Stepwise mutation of an antibody Fv against a DUF2442 domain-containing protein

The target was a bacterial DUF2442 domain-containing protein, with the sequence: MYLKVTDVEYNGDYSLICTFNDGAVKKVDMTPVLDAPAFQELKDLDLFKQFGLDETIFWGNGADIAPEWLYQNGVPVA

The starting Fv, numbered sequentially along each chain, was: VH: QVQLVQSGAEVKKPGASVKVSCKAFGYTFTRSIIHWVRQAPGQGLEWVGWINPYNGKTNYAQKFQGRVTMTRDTSISTAYMELSRLRSDDTAVYYCARGRHLGGAFDIWGQGTMVTVSS VL: DIQMTQSPSSVSASVGDRVTIACRASESISFFLNWYQQRPGKAPQLLIYAANILQSGVPSRFSGSGSGTDFTLTINSLQPEDFATYYCQQYREYPFTFGGGTKLEIK

The two are predicted to dock like this:
Amino acid sequence: MYLKVTDVEYNGDYSLICTFNDGAVKKVDMTPVLDAPAFQELKDLDLFKQFGLDETIFWGNGADIAPEWLYQNGVPVA
Amino acid sequence: QVQLVQSGAEVKKPGASVKVSCKAFGYTFTRSIIHWVRQAPGQGLEWVGWINPYNGKTNYAQKFQGRVTMTRDTSISTAYMELSRLRSDDTAVYYCARGRHLGGAFDIWGQGTMVTVSS
Amino acid sequence: DIQMTQSPSSVSASVGDRVTIACRASESISFFLNWYQQRPGKAPQLLIYAANILQSGVPSRFSGSGSGTDFTLTINSLQPEDFATYYCQQYREYPFTFGGGTKLEIK
């Protein structure tokens, strides 16, 4: 079974709360990825908040993020 | 299954242009950056640039700026790379690849298109 | 441009061996590094991204480590199908650049 993001909520600053297809819920600090070229324009919080979800989180500028990275780097919530 | 299928091999003379196609299957074409990477015979890999299929935005490596044009046709899930003013050192296999995870990990590659430039 | 230097340029090893391949960036690339395997006549295949995350479907004998400028790909218990050339690639800044490759030959 491939890991998938099934829900995502903005959690303030550059933080997201992600729910995965195994039921895990994790808070993820996205600050470490903002230095990637594809994420440079997402330092603008208005653009950062404009994410979509299609098995993982994506943005209109063509950027996405691997569910496995979110899972490995997230902190369990509750 | 997820795959990228490229057009066939091309033989060109110096000064000509070549246009290589890359058709996507099994995923939403507009959701991922398409990169182009080339490999001269017996050599390593060289990044040419990318196109965002959603909006058509491109980014080219400086050495190809002015000679490369990347386009796409979203109605047939196809990306294109056109290289002009060809010279013998443009002889290479040209790959398209899907960029995932921050747009920078090439997780699916086309089979490659050999472009041979000879007089 | 960020130069990626791989060592060794080639290595011979026996089935079952542990092989390590090094990749050094000319300036810090944080964790923005990928590893690819290329078998003769084939397109490259992604093994590892973000320095240490194994791509889906890649055998667990492959692992990656490092950050900043120094990175390592490790193959534990080398198998005959691991005969290939391995490339690192940075995606910290444009242009994206690859290492020169390491050819792995099975004795």

All structures were computer models, and all effects on binding were predicted from them rather than measured.

The first round combined VH Ile33Ala and VH His101Phe. The isoleucine, in CDR-H1, had rested on target Gly62. The histidine, in CDR-H3, had contacted target Ile65, Ala66 and Trp69 and hydrogen bonded to Asp64 and the Ala66 backbone. With these mutations, the binder was predicted to grip the target far worse, and the starting design remained the parent sequence. The alanine made no stable contact, while the phenylalanine kept only its backbone bond to Asp64 and packing against Ala66. Losses at either position could have been responsible.

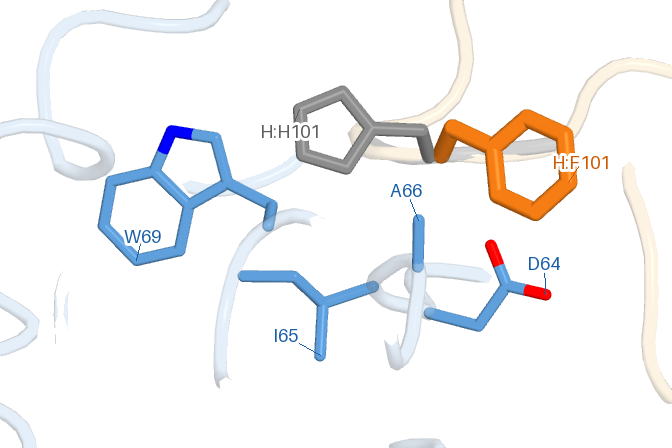
VH His101Phe, with the old side chain in gray, the new one in orange and target Asp64, Ile65, Ala66 and Trp69 in blue. Dashes in these pictures mark polar contacts in a single prediction; the discussion ignores those that don't recur across predictions.

The second round paired VH Asn55Gly with VH Arg100Lys. The asparagine, in CDR-H2, had grazed target Gly60, and the arginine, in CDR-H3, had formed a salt bridge with target Asp64. Predicted binding with this pair held, and the parent sequence was kept. The glycine had no steady contact, but the lysine preserved the positive charge and the salt bridge, which probably explained the tolerance.

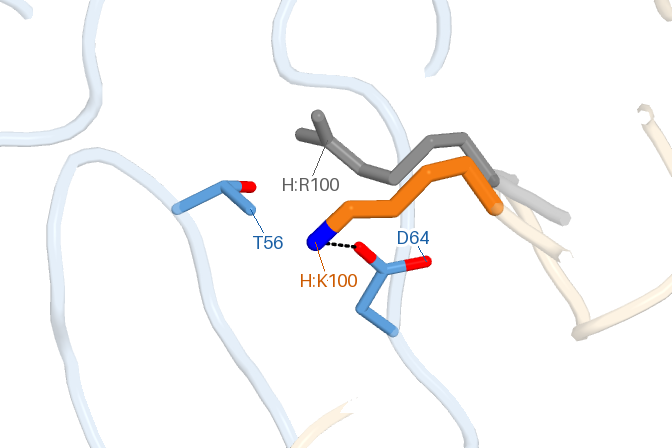
VH Arg100Lys beside target Thr56 and Asp64.

The third round introduced VH Ile33Gln and VH Tyr54Ile. The isoleucine had packed against target Gly62, whereas the tyrosine, in CDR-H2, had only brushed target Gly60. For this combination, modelled binding improved, and both mutations entered the parent sequence. VH Ile54 settled against Gly60, and VH Gln33 lightly touched target Ala38, Asn61 and Gly62. A compact, branched side chain may have fitted the exposed backbone of a glycine better than a ring, although neither mutation was tested alone.

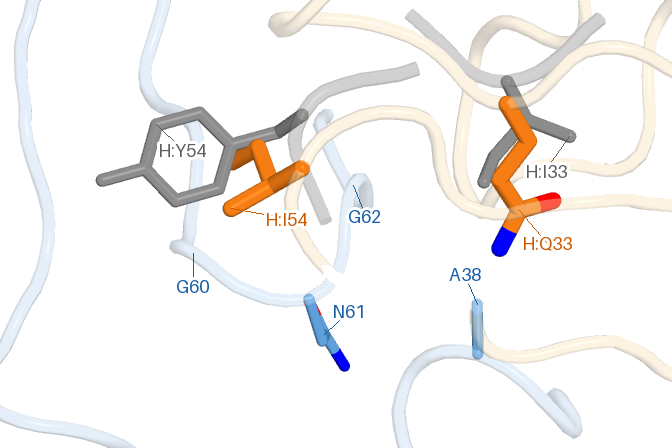
VH Ile33Gln and VH Tyr54Ile with target Ala38, Gly60, Asn61 and Gly62.

The fourth round tested VL Arg92Tyr in CDR-L3, where the arginine had hydrogen bonded to the backbone of target Asp35. The computed interaction between the target and this variant suffered, and the mutation was dropped. The tyrosine only skimmed target Asp35 and Pro37, and VL Phe32 lost its packing against Asp35. These losses apparently outweighed a new salt bridge between VH Lys57 and target Glu41.

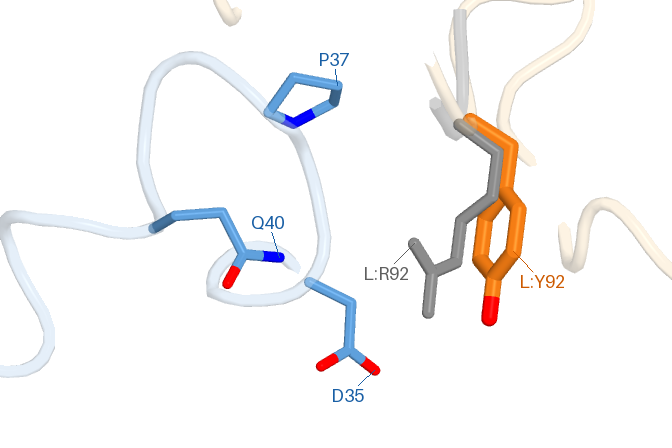
VL Arg92Tyr near target Asp35, Pro37 and Gln40.

In the fifth round, VH Asn52Gln accompanied VL Phe96Met. The asparagine, in CDR-H2, had hydrogen bonded to the backbone of target Asn61, and the phenylalanine, in CDR-L3, had scarcely reached target Pro37. With both mutations, the binder was expected to grip the target about as well as before, and neither was adopted. The glutamine, also an amide, made the same bond. The methionine had no persistent contact, but there had presumably been little to lose.

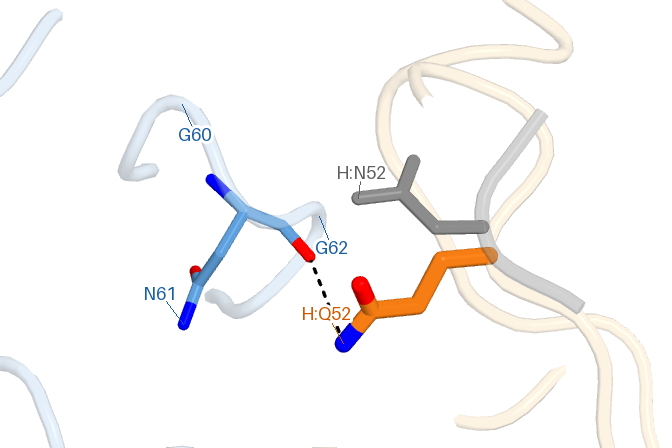
VH Asn52Gln alongside target Gly60, Asn61 and Gly62.

The sixth round made VL Ile53Asn in CDR-L2, where the isoleucine had lain against Glu68 and Trp69 on a target helix. Predicted binding with this mutation worsened sharply, so the isoleucine stayed. The asparagine hydrogen bonded to target Gln72 but gave up the packing, suggesting that nonpolar coverage of this helix was worth more than the polar contact.

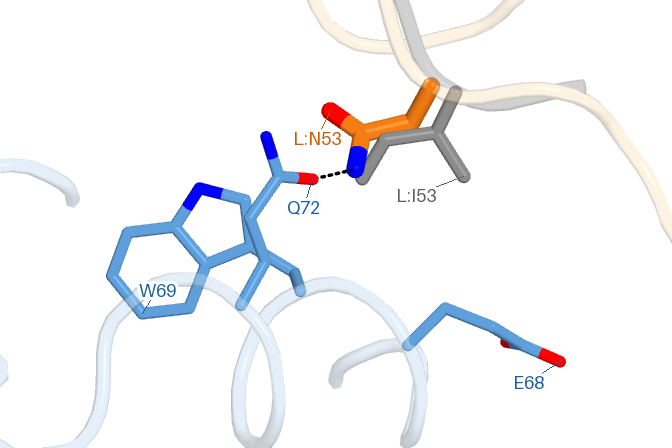
VL Ile53Asn with target Glu68, Trp69 and Gln72.

The seventh round combined VH Arg100Gly and VL Phe96Pro. The arginine had packed against target Asp64 and formed a salt bridge with it, while the phenylalanine had grazed target Pro37. In this case modelled binding suffered, and the pair was discarded. The glycine hardly reached Asp64, and the proline made no stable contact. VH Arg31 took over the salt bridge, and VH Gln33 and VH Asn52 gained contacts with target Gly62 and Gly60, respectively. Lost packing or altered loop shape might have explained the decline, since glycine loosens a backbone and proline restricts it.

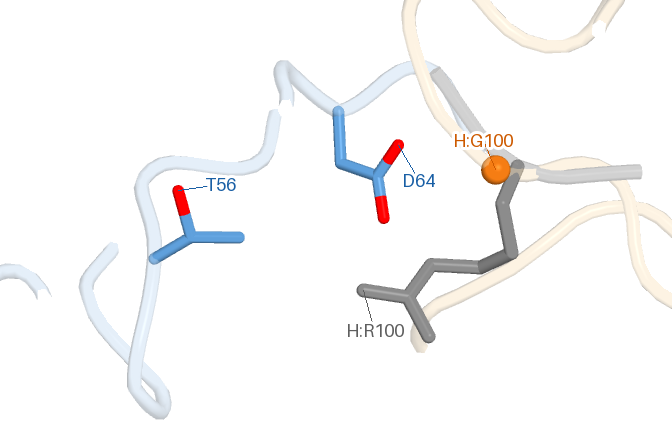
VH Arg100Gly near target Thr56 and Asp64.

The eighth round tested VH Leu102Tyr in CDR-H3. The leucine had nestled among target Val33, Ala36 and Phe39, its backbone hydrogen bonded to that of Asp64. The predicted interaction between the target and the variant suffered greatly, and the leucine was retained. The tyrosine could not be placed reliably, so its contacts offered no explanation, although a large ring bearing a hydroxyl might have fitted poorly in this nonpolar pocket.

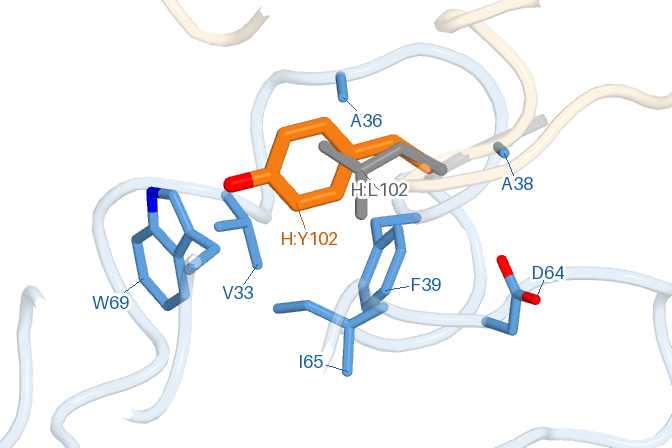
VH Leu102Tyr among target Val33, Ala36, Phe39, Asp64, Ile65 and Trp69.

The ninth round paired VL Phe31Leu with VL Phe96Val. The first ring, in CDR-L1, had contacted target Pro32 and Trp69, and the second had brushed Pro37. With these mutations, the binder was predicted to grip the target worse, and the parent sequence stood. Neither smaller residue kept a steady contact. VL Phe31 had more packing to lose, making its removal a plausible but unproven cause.

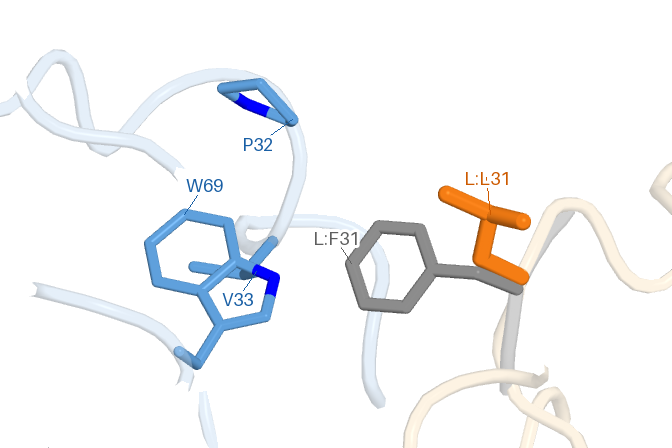
VL Phe31Leu beside target Pro32, Val33 and Trp69.

The tenth round introduced VL Ile53Phe and VL Tyr91Phe. The isoleucine had covered target Glu68 and Trp69, and the tyrosine, in CDR-L3, had lightly touched target Pro37. Computed binding with this pair improved, and both were carried forward. VL Phe53 extended the packing to target Gln72, while VL Phe91 grazed target Ala36 and Pro37. Broader coverage of the helix may have helped, though the two effects were not separated. In this model, VH His101 also lost its bond to target Ala66 and its contact with Trp69, and VH Leu102 lost contact with target Ala36.

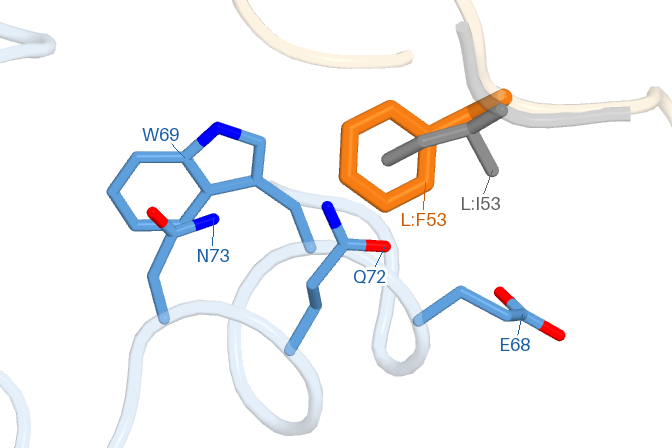
VL Ile53Phe with target Glu68, Trp69, Gln72 and Asn73.

The eleventh round made VH Arg100Phe, replacing the arginine that had leaned on target Asp64 and paired with its charge. As for this mutation, predicted binding improved, and it joined the parent sequence. The phenylalanine packed against target Ala66. VH Arg31 gained a salt bridge with Asp64 and a hydrogen bond to the backbone of target Asp54, and VH Gln33 formed a backbone bond with target Gly62. The bridge had also passed to VH Arg31 in the glycine variant, so that transfer alone seemed insufficient, and the packing of the ring probably contributed.

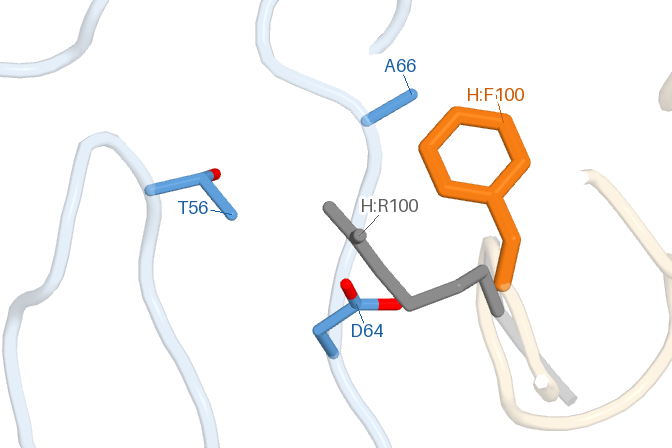
VH Arg100Phe alongside target Thr56, Asp64 and Ala66.

The twelfth round tested VH Leu102Phe. The leucine had contacted target Val33, Ala36, Phe39 and Ile65, with a backbone bond to Asp64. The modelled interaction between the target and this variant suffered severely, and the mutation was rejected. The ring exchanged Ala36 for target Trp69, and the CDR-H3 backbone gained bonds to Asp64, but VH Arg31 and VH Gln33 lost the interactions acquired in the preceding round. The extra bulk may have shifted the binder enough to disturb CDR-H1.

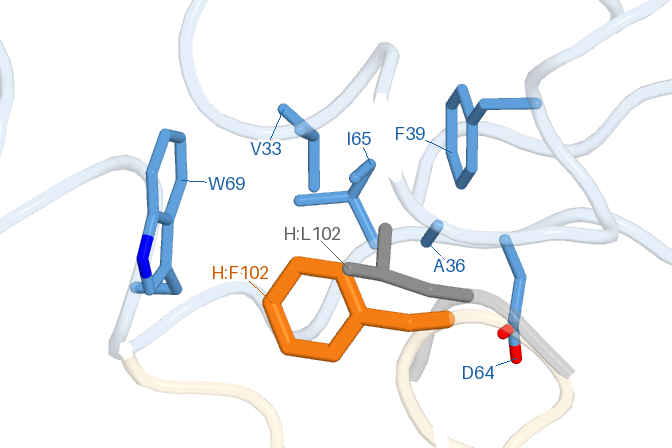
VH Leu102Phe among target Val33, Ala36, Phe39, Asp64, Ile65 and Trp69.

The thirteenth round combined VH Arg31Tyr and VL Phe32Thr. The arginine had packed against target Asp54, Phe58 and Asp64, forming salt bridges with both aspartates and a bond to the Asp54 backbone. The phenylalanine, in CDR-L1, had rested on target Asp35 and Ala36. With these mutations, the binder was expected to grip the target far worse, and neither was kept. The tyrosine retained only packing against Asp54 and Phe58, and the threonine had no stable contact. Both the lost charge and the missing VL ring probably mattered.

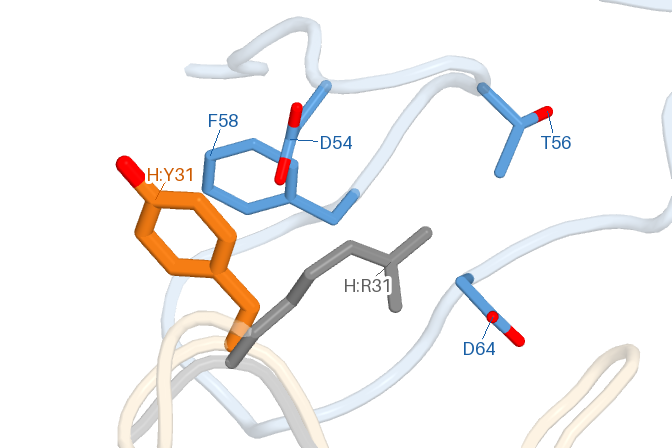
VH Arg31Tyr with target Asp54, Thr56, Phe58 and Asp64.

The fourteenth round made VH Arg31Ser alone, replacing the same link to target Asp54, Phe58 and Asp64. Predicted binding with serine worsened, and the arginine remained. The serine contacted only Phe58, and a new hydrogen bond from VH Thr28 to Asp54 apparently did not compensate. This suggested that the acidic patch favored a long, positively charged side chain here.

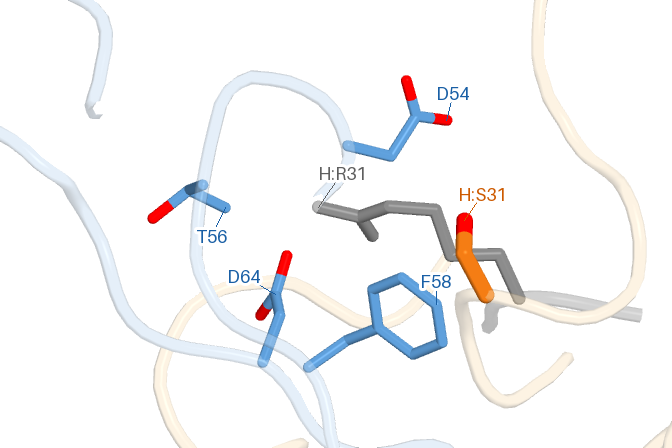
VH Arg31Ser near target Asp54, Thr56, Phe58 and Asp64.

The fifteenth round tested VH Lys57Arg in CDR-H2, where the lysine had only just reached target Glu41. Here computed binding was essentially unaffected, and the parent sequence was unchanged. The arginine formed a salt bridge with Glu41, perhaps to little advantage because pairing charges requires them to shed favorable contacts with water.

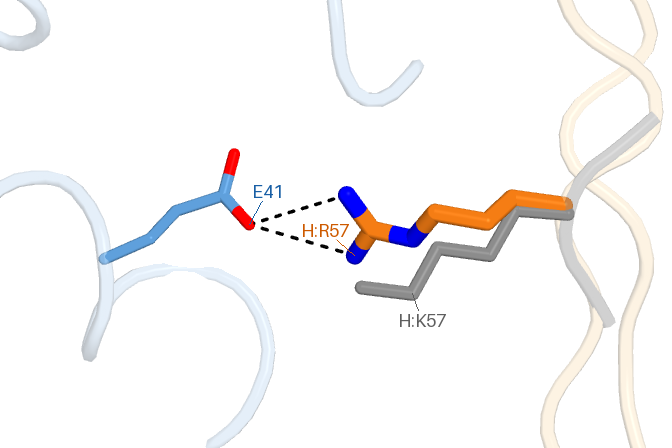
VH Lys57Arg beside target Glu41.

The sixteenth round introduced VH Thr28Arg in CDR-H1, where the threonine had skimmed target Asp54. The predicted interaction between the target and the variant was about the same, and the mutation was not adopted. The arginine merely brushed target Asp54 and Phe58 without forming a salt bridge, so its charge seemed poorly placed to contribute.

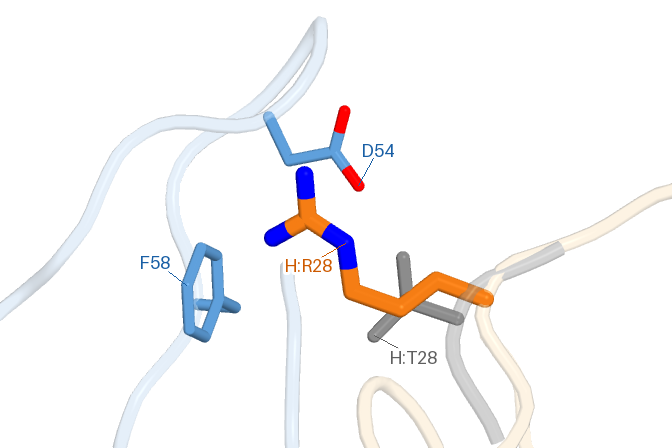
VH Thr28Arg with target Asp54 and Phe58.

The seventeenth round paired VH Asn52Leu with VL Phe32Gln. The asparagine had contacted target Asn61 and bonded to the Gly60 backbone, while the phenylalanine had covered target Asp35 and Ala36. With this pair, the binder was modelled as gripping the target worse, and both were set aside. The leucine packed against target Asn61 and Gly62 without a hydrogen bond, and the glutamine kept only Ala36. VH Gln33 also lost its bonds to Asn61 and Gly62, and VH Arg31 its bridge to target Asp64. The weakened polar network, the reduced VL packing or both could have been responsible.

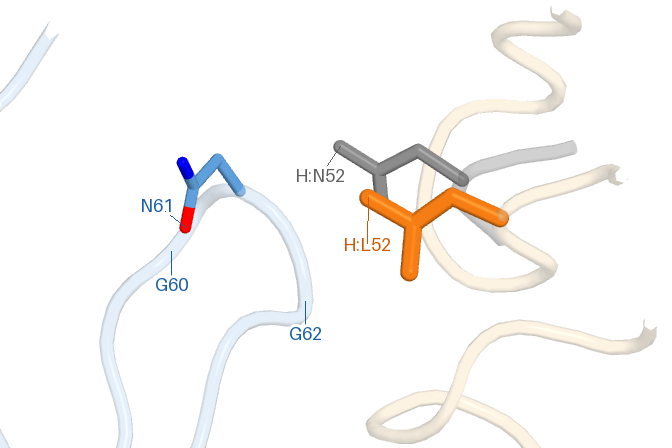
VH Asn52Leu alongside target Gly60, Asn61 and Gly62.

The eighteenth round combined VH Leu102Phe and VL Phe32His. The leucine had sat among target Val33, Ala36, Phe39 and Ile65, and the phenylalanine against Asp35 and Ala36. Predicted binding with these mutations worsened greatly, and the parent sequence was retained. VH Phe102 kept the leucine's contacts and added target Trp69, but VL His32 only grazed target Pro32 and Ala36. VL Arg92 gained packing against Asp35, while VH Gln33 lost its backbone bond to target Gly62. Crowding of the pocket again seemed likely, and since VH Leu102Phe had been very unfavorable alone, the role of the histidine remained unclear.

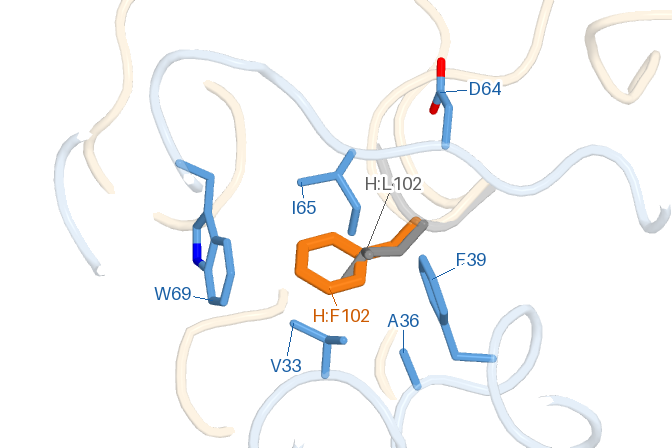
VH Leu102Phe with target Val33, Ala36, Phe39, Asp64, Ile65 and Trp69.

The best design carried Ile33Gln, Tyr54Ile and Arg100Phe in VH, and Ile53Phe and Tyr91Phe in VL. It was predicted to bind far better than the starting Fv, through a confidently modelled interface.

Its sequence was: VH: QVQLVQSGAEVKKPGASVKVSCKAFGYTFTRSQIHWVRQAPGQGLEWVGWINPINGKTNYAQKFQGRVTMTRDTSISTAYMELSRLRSDDTAVYYCARGFHLGGAFDIWGQGTMVTVSS VL: DIQMTQSPSSVSASVGDRVTIACRASESISFFLNWYQQRPGKAPQLLIYAANFLQSGVPSRFSGSGSGTDFTLTINSLQPEDFATYYCQQFREYPFTFGGGTKLEIK

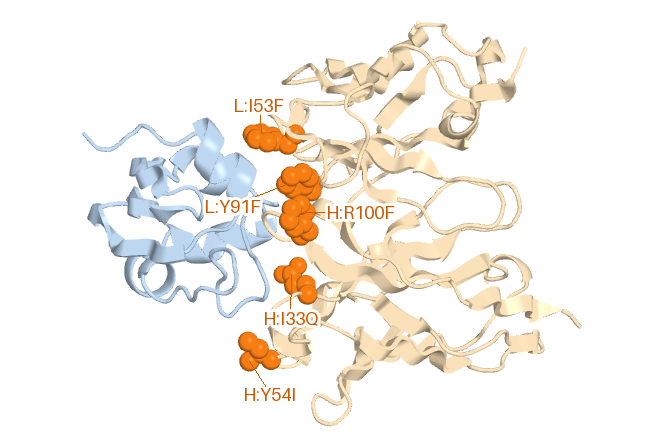
The whole final complex, with the target in pale blue, the binder in pale orange and the side chains that differ from the start as orange spheres.

Overall, the predictions favored a closely fitting CDR-H3. VH Leu102 occupied the pocket formed by target Val33, Ala36, Phe39 and Ile65, VH His101 combined packing with hydrogen bonds to target Asp64 and Ala66, and VH Phe100 laid a ring against Ala66. Positive charge was favored at VH Arg31, which spanned target Asp54 and Asp64, and arginine was also preferred to tyrosine at VL position 92, where it reached the backbone of target Asp35. The target loop from Gly60 to Gly62 was best met by amides at VH positions 33 and 52 and isoleucine at VH position 54. Phenylalanines at VL positions 31 and 32 covered target Pro32, Asp35 and Ala36, and another at VL position 53 covered the helix bearing target Trp69. Many of these preferences rested on paired mutations, and the contacts made by VL Tyr49 and VL Tyr94 went untested.

The predictions disfavored aromatic residues at VH position 102, a small polar residue at VL position 53, loss of VH Arg31, and variants that replaced VH His101, VL Phe31 or VL Phe32. Arginine at VH position 28 or 57 brought no expected gain. In these models, additional contacts did not ensure improvement, and the target appeared to favor side chains sized to their sites that left the surrounding polar network intact.